Reading a nanobody interface on a Bacillus SAP domain-containing protein

The starting design is a 112-residue nanobody that rests against its target, a SAP domain-containing protein from Bacillus, using its three CDR loops and part of its framework. Nothing here was made or assayed, and all structures and binding effects are computed.

Target sequence: MAENNQSLQTIEQKALRIFEINRQQAAAEEEKALLKNSIKSAMKENKITEHLLPLDGNSDLKISLNERKTKKVDKEELATDLGISTEAAGKKDVLIKKVEEGRLTHDQFLGYLYEETSEQVQVRKVNA

Starting nanobody: EVQLVESGGGLVQAGGSLRLSCVASGISFGIFEMAWYRQPPGNERDWVATISGGDTDYADSVKGRFTVSRDNAKNTLYLQMNSLEPEDTATYYCWDGFEDIWGQGTLVTVSS

Folding the sequences together gives this model.
């Protein structure tokens, strides 16, 4: 009884620590996103696309502003044309069923693709 | 549900080549966006290459050295990596852009 209680308390303590670690990771990702946006603004204003910051004797921190192209699906238009919800239009098995039913062709699906171009800040440790 | 499994990573000398594979389980349309990402040690995950509807795009750091391709009959995404450099050392991840899911990663180490 008492030993079983101690084992359960140990499990509970480790689980609580994992939960807190997950919270800390989420908060750190939010802060990193804000910092990157600030860096992007500064780099664009000063027309800088790359900067090296010495980190220690063997490595630098490379800060770069890169262009990235992302292909996206106009899920709202696709959903409207198929008469389904936008959430359903984001599911492969739903779309494959529509193709099997003859309600959507592969060529029609390609017509809903569009390209977005964005600028991304990258902070990377590199060897000196 | 869709799952992605990468393979083909390993140790290779600079100037060498490797071919990574990513096998998708479940149903695939063959035209949905898929991509390769990599995470160098101590760094964030970086985009490497994308394939969608037969169109491909590459990060500047890998253009001319890496080729992404897809075998729709096998539900497999490939990354052919040539002229490897130590800076290519990373864990490589397969990504399904339509459902936003990731594989477990495969480690590539390029020695000088």
């Amino acid at each position: 009884m008492a030993e079983n209680n101690q084992s359960l308390q140990t499990i509970e303590q480790k689980a609580l620590r994992i939960f807190e670690i997950n919270r800390q990771q989420a908060a750190a990702e939010e802060e990193k996103a804000l910092l990157k946006n600030s860096i992007k603004s500064a780099m664009k204003e000063n027309k800088i696309t790359e900067h090296l910051l010495p980190l220690d004797g063997n490595s630098d921190l490379k800060i770069s502003l890169n262009e990235r192209k992302t292909k996206k699906v106009d899920k709202e238009e696709l959903a409207t044309d198929l008469g389904i919800s936008t959430e359903a239009a984001g599911k492969k098995d739903v779309l494959i069923k529509k193709v099997e039913e003859g309600r959507l062709t592969h060529d029609q699906f390609l017509g809903y693709l569009y390209e977005e171009t964005s600028e991304q800040v990258q902070v990377r440790k590199v060897n000196a | 549900e869709v799952q992605l499994v990468e393979s083909g990573g390993g140790l290779v000398q600079a100037g060498g080549s490797l071919r990574l594979s990513c096998v998708a389980s479940g149903i695939s349309f063959g035209i949905f966006e898929m991509a390769w990402y990599r995470q160098p040690p101590g760094n964030e995950r970086d985009w490497v290459a994308t394939i969608s509807g037969g169109d491909t795009d590459y990060a500047d750091s890998v253009k001319g050295r890496f080729t992404v391709s897809r075998d729709n009959a096998k539900n497999t995404l490939y990354l052919q990596m040539n002229s490897l450099e130590p800076e290519d050392t990373a864990t490589y991840y397969c990504w399904d852009g339509f459902e936003d899911i990731w594989g477990q990663g495969t480690l590539v180490t390029v020695s000088s």

Numbering is sequential along each chain, not by an antibody scheme. The binder's CDR1 meets a largely hydrophobic target surface including Leu95, Ile96 and Phe109, CDR2 reaches target Lys71, and CDR3 lies around target Lys92. The framework contacts target Lys32, Lys36, Arg68 and Arg124. Each step mutates the running best, initially this design, and is compared with it.

Step 1. CDR1's Ser28 only grazes target Ile96. What does Ser28Pro do? Prediction: binding is essentially unchanged, and the starting design stays. Proline grazes Ile96 too, while binder Ile31 loses touch with target His106. This peripheral position seems to tolerate a stiffer backbone.

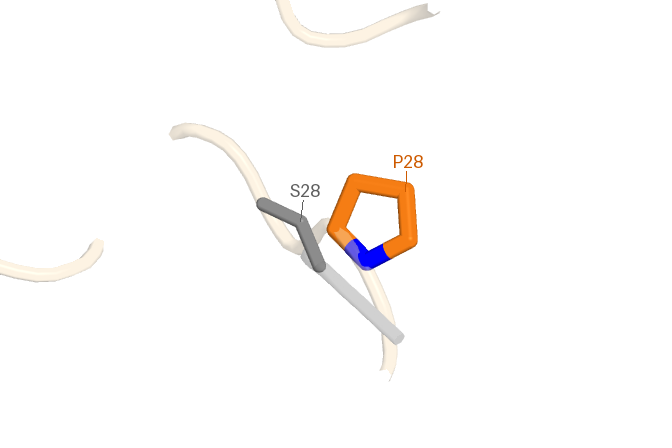
Ser28Pro, with no target residue near enough to draw; close-ups show old side chains in gray, new ones in orange and target residues in blue. Throughout, dashed lines are the polar contacts of just the one model drawn; the text goes by what most predictions agree on, which may be fewer bonds.

Step 2. Phe29 in CDR1 rests against target Ile96, Val99 and His106. How does Phe29Gly fare? Prediction: the effect is about neutral, and the mutation is not kept. Glycine makes no lasting contact, suggesting that the ring contributes little overall despite its neighbors.

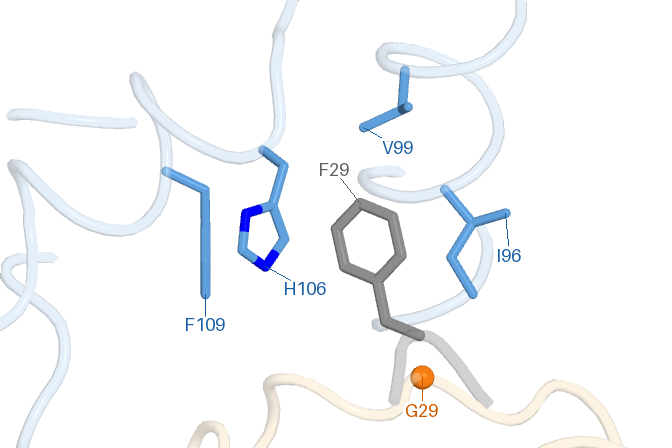
Phe29Gly beside target Ile96, Val99, His106 and Phe109.

Step 3. Gly53 in CDR2 has no regular partner on the target. What follows from Gly53Phe? Prediction: the effect is positive, and this becomes the running best. The ring nestles against target Lys71, Val73, Phe109 and Leu113, probably covering exposed hydrophobic surface. Binder Glu33 also gains a salt bridge to target Lys72, and binder Ser52 a hydrogen bond to the backbone of target Lys71.

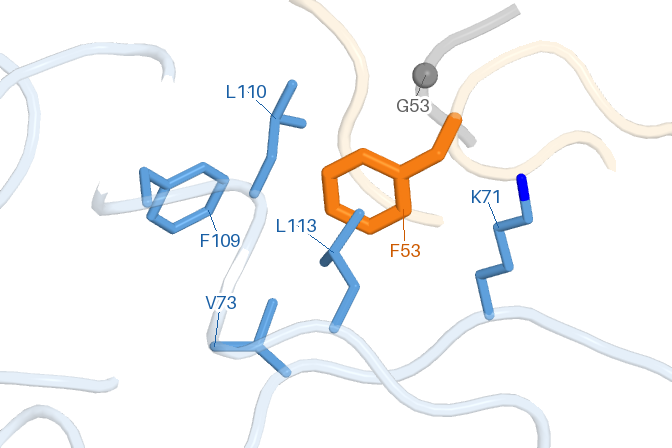
Gly53Phe with target Lys71, Val73, Phe109, Leu110 and Leu113.

Step 4. CDR2's Thr50 brushes target Arg68 and Thr70. What about Thr50Trp? Prediction: the variant is less likely to bind and is dropped. Tryptophan leans on target Thr70 and Lys71, but binder Glu33 loses its salt bridge to target Arg68. The bulky ring may disturb this polar stretch more than its packing repays.

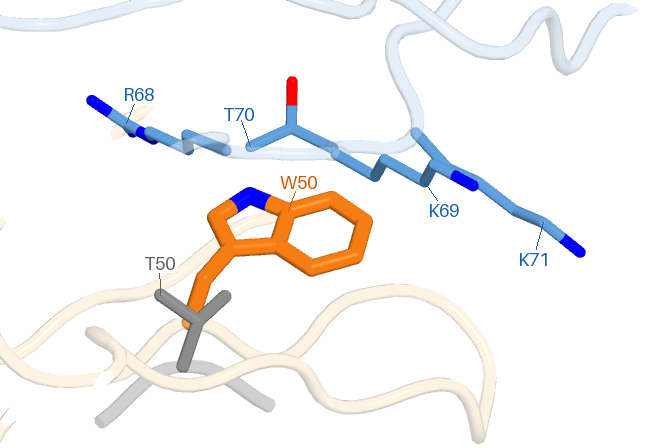
Thr50Trp alongside target Arg68, Lys69, Thr70 and Lys71.

Step 5. Glu99 in CDR3 lies against target Lys92 and hydrogen-bonds to its backbone. How does Glu99Arg turn out? Prediction: the effect is strongly negative, so glutamate stays. The model cannot place this binder reliably. A plausible cause is repulsion between arginine and target Lys91 and Lys92.

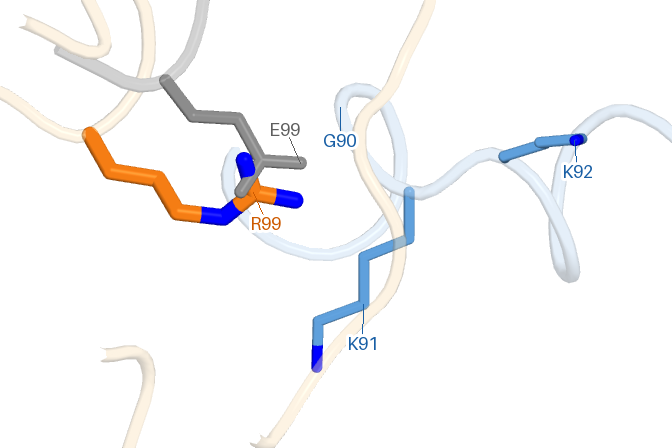
Glu99Arg near target Gly90, Lys91 and Lys92.

Step 6. Met34 in CDR1 makes no consistent target contact. Does Met34Lys matter? Prediction: binding becomes much less likely, and the variant is set aside. No dependable binding arrangement emerges. This position usually points into a nanobody's core, where a charge could unsettle the fold that supports the loops.

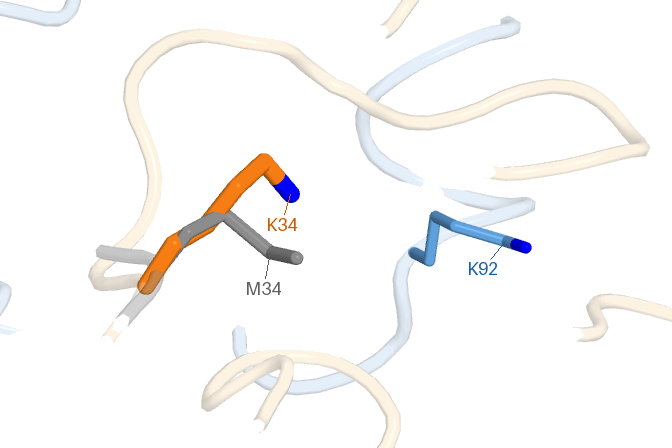
Met34Lys, with target Lys92.

Step 7. CDR1's Glu33 forms salt bridges with target Arg68 and Lys72. What happens with Glu33Gln? Prediction: the effect is negative, and the running best stands. Glutamine merely skims target Thr70, Lys71 and Lys72. Its shape is close to glutamate's, so the missing charge is the likely cause.

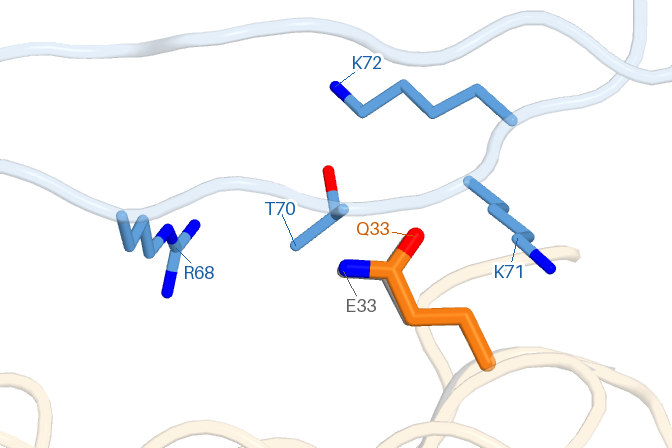
Glu33Gln facing target Arg68, Thr70, Lys71 and Lys72.

Step 8. Asp96 in CDR3 makes a salt bridge with target Lys92. Where does Asp96Gly lead? Prediction: the variant is far less likely to bind and is discarded. Its position on the target becomes uncertain. Glycine removes the charge pairing and may also loosen the loop.

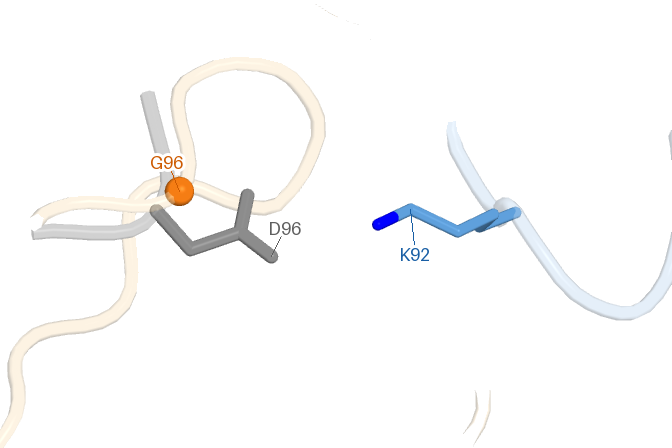
Asp96Gly next to target Lys92.

Step 9. Binder Glu33 still pairs with target Arg68 and Lys72. How does Glu33Asp compare? Prediction: binding is less likely, so glutamate remains. Aspartate only brushes target Lys71, and binder Ser52 and Phe53 lose their respective contacts with target Lys71 and Val73. One carbon shorter, it apparently cannot reach the bridging partners. Read with step 7, this suggests that both charge and length matter.

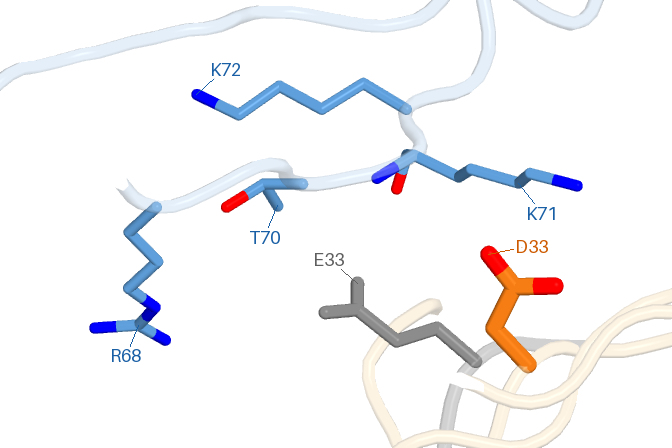
Glu33Asp with target Arg68, Thr70, Lys71 and Lys72.

Step 10. In the running best, binder Phe29 just grazes target Lys92, while binder Glu99 lies against that lysine and bonds to its backbone. What does Phe29Trp/Glu99Leu bring? Prediction: a strongly negative effect, and neither mutation is kept. The model finds no trustworthy placement. Leucine's side chain cannot hydrogen-bond, and tryptophan may crowd the site, but their effects cannot be separated.

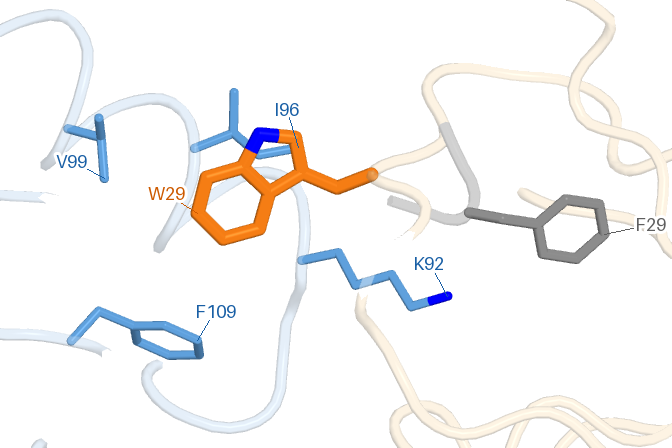
Phe29Trp, with the variant laid onto the earlier design's pose, near target Lys92, Ile96, Val99 and Phe109.

Step 11. Binder Phe29 remains in glancing contact with target Lys92. What is the result of Phe29Leu? Prediction: the design is more likely to bind and becomes the running best. The backbones of binder Leu29 and Ser28 both gain hydrogen bonds to target Lys92. Leucine may let the loop settle against the lysine. Small size alone seems insufficient, since glycine brought no gain in the starting design.

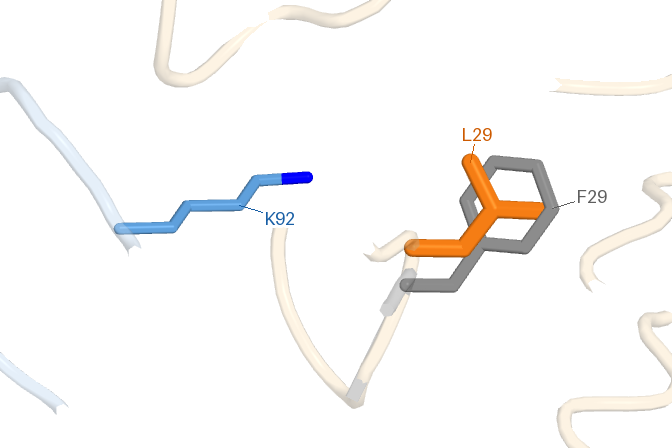
Phe29Leu beside target Lys92.

Step 12. Binder Glu33 now contacts target Lys72 through packing and a salt bridge, and binder Thr50 lightly touches target Arg68 and Thr70. How does Glu33Asp/Thr50Gln fare? Prediction: the effect is negative, and the pair is dropped. Gln50 hydrogen-bonds to target Thr70 and the backbone of target Lys69, but binder Asp57 loses its own bond to that backbone, and Asp33 forms no salt bridge. Step 9 makes aspartate a likely contributor, while glutamine's own effect is unknown.

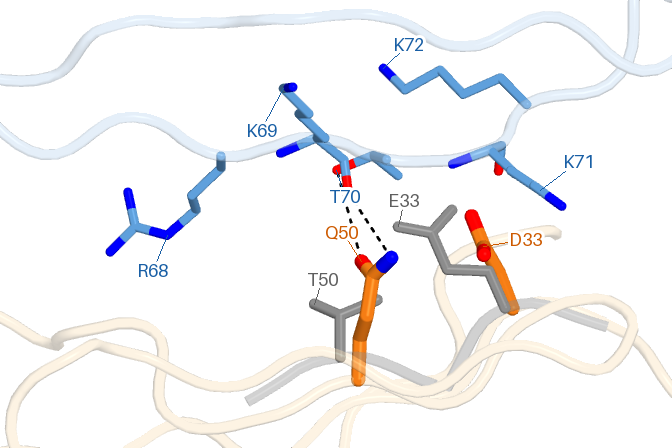
Glu33Asp/Thr50Gln along target Arg68, Lys69, Thr70, Lys71 and Lys72.

Step 13. Binder Glu99 now rests on target Lys91 and Lys92, still bonded to the latter's backbone. What does Glu99Gln change? Prediction: the variant is less likely to bind and is not adopted. Glutamine preserves the hydrogen bond and the packing at Lys92, but not the Lys91 contact. Negative charge probably helps beside these lysines, even without a direct salt bridge.

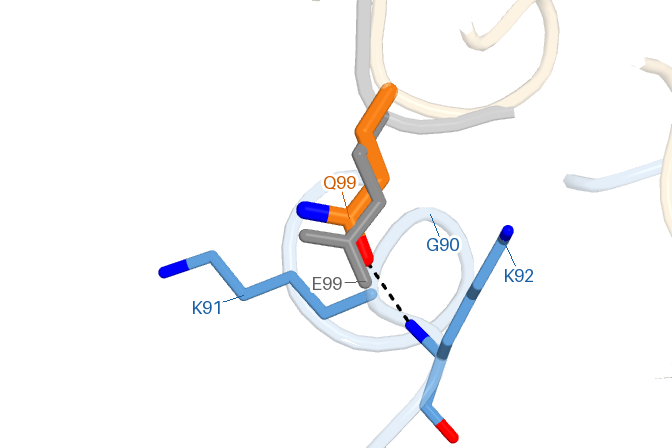
Glu99Gln with target Gly90, Lys91 and Lys92.

Step 14. Binder Phe53 sits against target Lys71, Val73, Phe109 and Leu113. What comes of Phe53Gly? Prediction: the effect is strongly negative, so phenylalanine stays. Glycine holds none of those contacts, and binder Ser28, Asp55 and Glu99 also lose interactions. Reversing step 3 thus supports the idea that the ring steadies the wider interface.

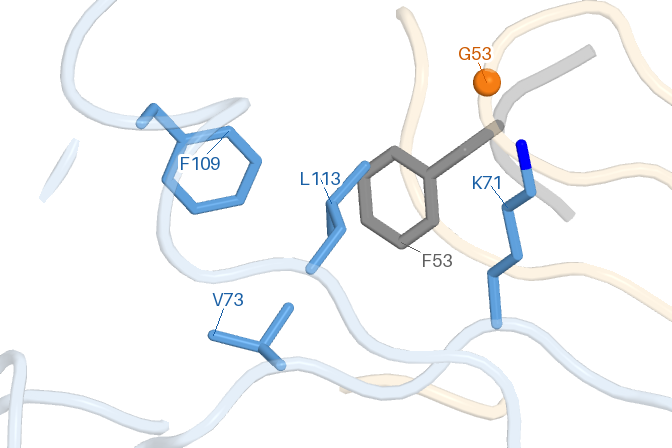
Phe53Gly opposite target Lys71, Val73, Phe109 and Leu113.

Step 15. Binder Glu99 retains its contacts with target Lys91 and Lys92. What about Glu99Ala? Prediction: binding is much less likely, and the running best is unchanged. Alanine has no steady hold on the target. Glutamine cost less, which suggests that a long polar side chain does part of the work and the charge adds to it.

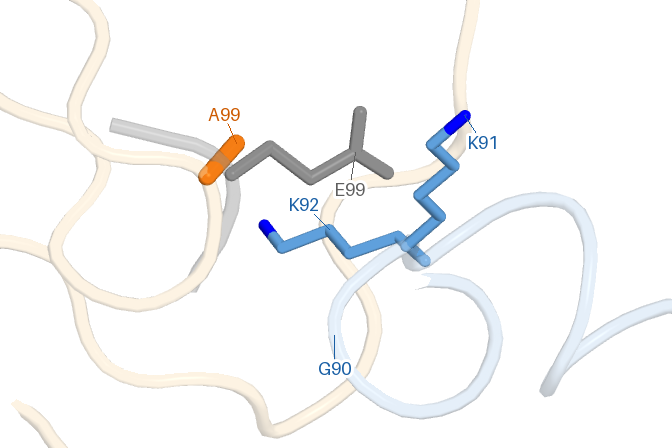
Glu99Ala near target Gly90, Lys91 and Lys92.

Step 16. In CDR1, Ser28 hydrogen-bonds through its backbone to target Lys92, and Ile31 now lacks a steady partner. How does Ser28Phe/Ile31Asp turn out? Prediction: the effect is positive, and both mutations enter the running best. Phe28 keeps the backbone bond, Asp31 makes no lasting contact, and binder Ser52 gains packing against target Lys71. These contacts do little to explain the gain. Extra negative charge may suit this basic surface, but neither mutation can be credited alone.

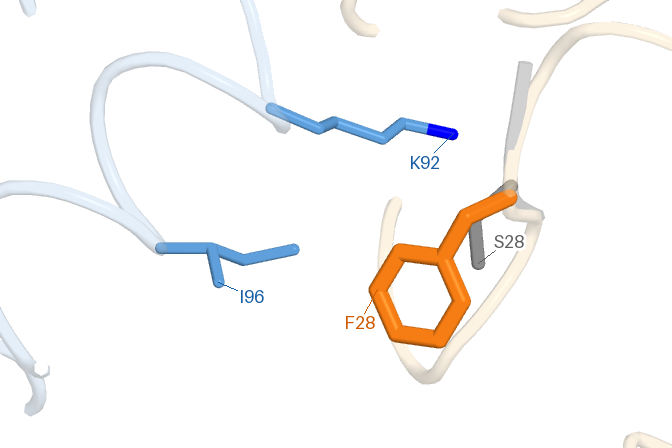
Ser28Phe with target Lys92 and Ile96.

Step 17. CDR1's Phe32 lies against target Lys92 and Phe109. What does Phe32Tyr do? Prediction: the variant is far less likely to bind and is rejected. Tyrosine keeps the Lys92 contact but loses Phe109, and binder Phe28 loses its backbone bond. New hydrogen bonds from binder Glu33 and Ser52 to target Thr70 do not compensate. The added hydroxyl probably fits poorly in this hydrophobic spot.

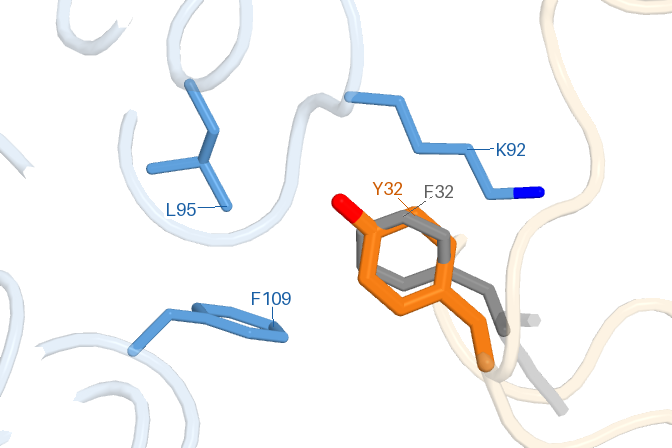
Phe32Tyr among target Lys92, Leu95 and Phe109.

Step 18. Ile27 in CDR1 has only a light contact with target Lys92. How does Ile27Pro fare? Prediction: the effect is negative, and isoleucine stays. Proline meets target Asp93 and binder Glu33 gains contact with target Thr70, but binder Phe28 again loses its bond to target Lys92. Proline may bend the loop out of position.

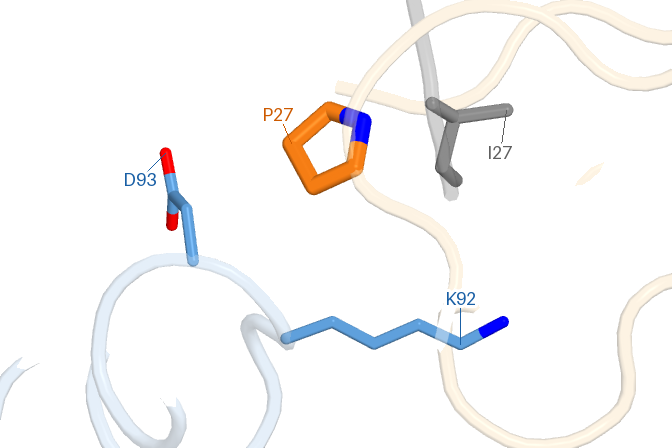
Ile27Pro beside target Lys92 and Asp93.

The best design overall comes from step 16 and carries Ser28Phe/Phe29Leu/Ile31Asp/Gly53Phe. By the model it is far more likely to bind than the start, and its interface is predicted with confidence.

Final nanobody: EVQLVESGGGLVQAGGSLRLSCVASGIFLGDFEMAWYRQPPGNERDWVATISFGDTDYADSVKGRFTVSRDNAKNTLYLQMNSLEPEDTATYYCWDGFEDIWGQGTLVTVSS

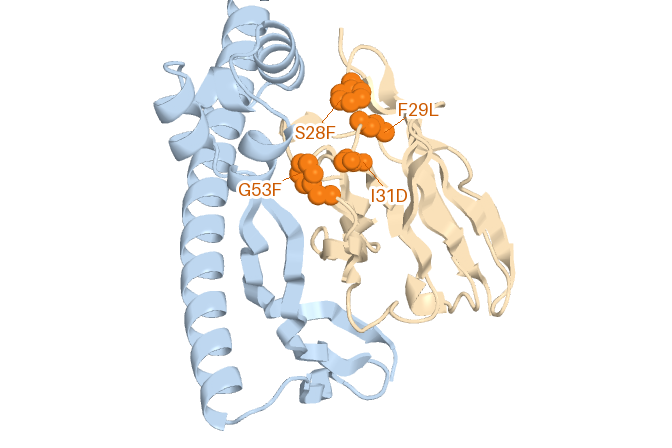
The final complex, with the target in pale blue, the binder in pale orange and side chains that differ from the start as orange spheres.

For this target, the predictions favor aromatic rings on its hydrophobic patch and acidic side chains beside its lysines. Binder Phe53 covers target Val73, Phe109 and Leu113, while binder Phe32 sits between target Lys92 and Phe109. Target Lys92 is the hub, also engaged by binder Asp96, Glu99 and the backbone of Phe28. Position 33 favors glutamate, with the charge and reach to pair with target Lys72. Leucine suits position 29, and Phe28 and Asp31 are supported only as a pair.

Other binder contacts persist but were never varied. Phe98 lies among target Val73, Lys75 and Leu95, and Tyr37 and Trp47 meet target Arg68. Binder Glu44 pairs with target Lys32 and Lys36, binder Asp46 with target Arg124, and binder Asp55 with target Lys71.

The predictions argue against shortening or neutralizing the binder's acids at 33, 96 and 99, and against positive charge at 34 or 99. They also disfavor glycine at 53, tyrosine at 32, tryptophan at 50 and proline at 27.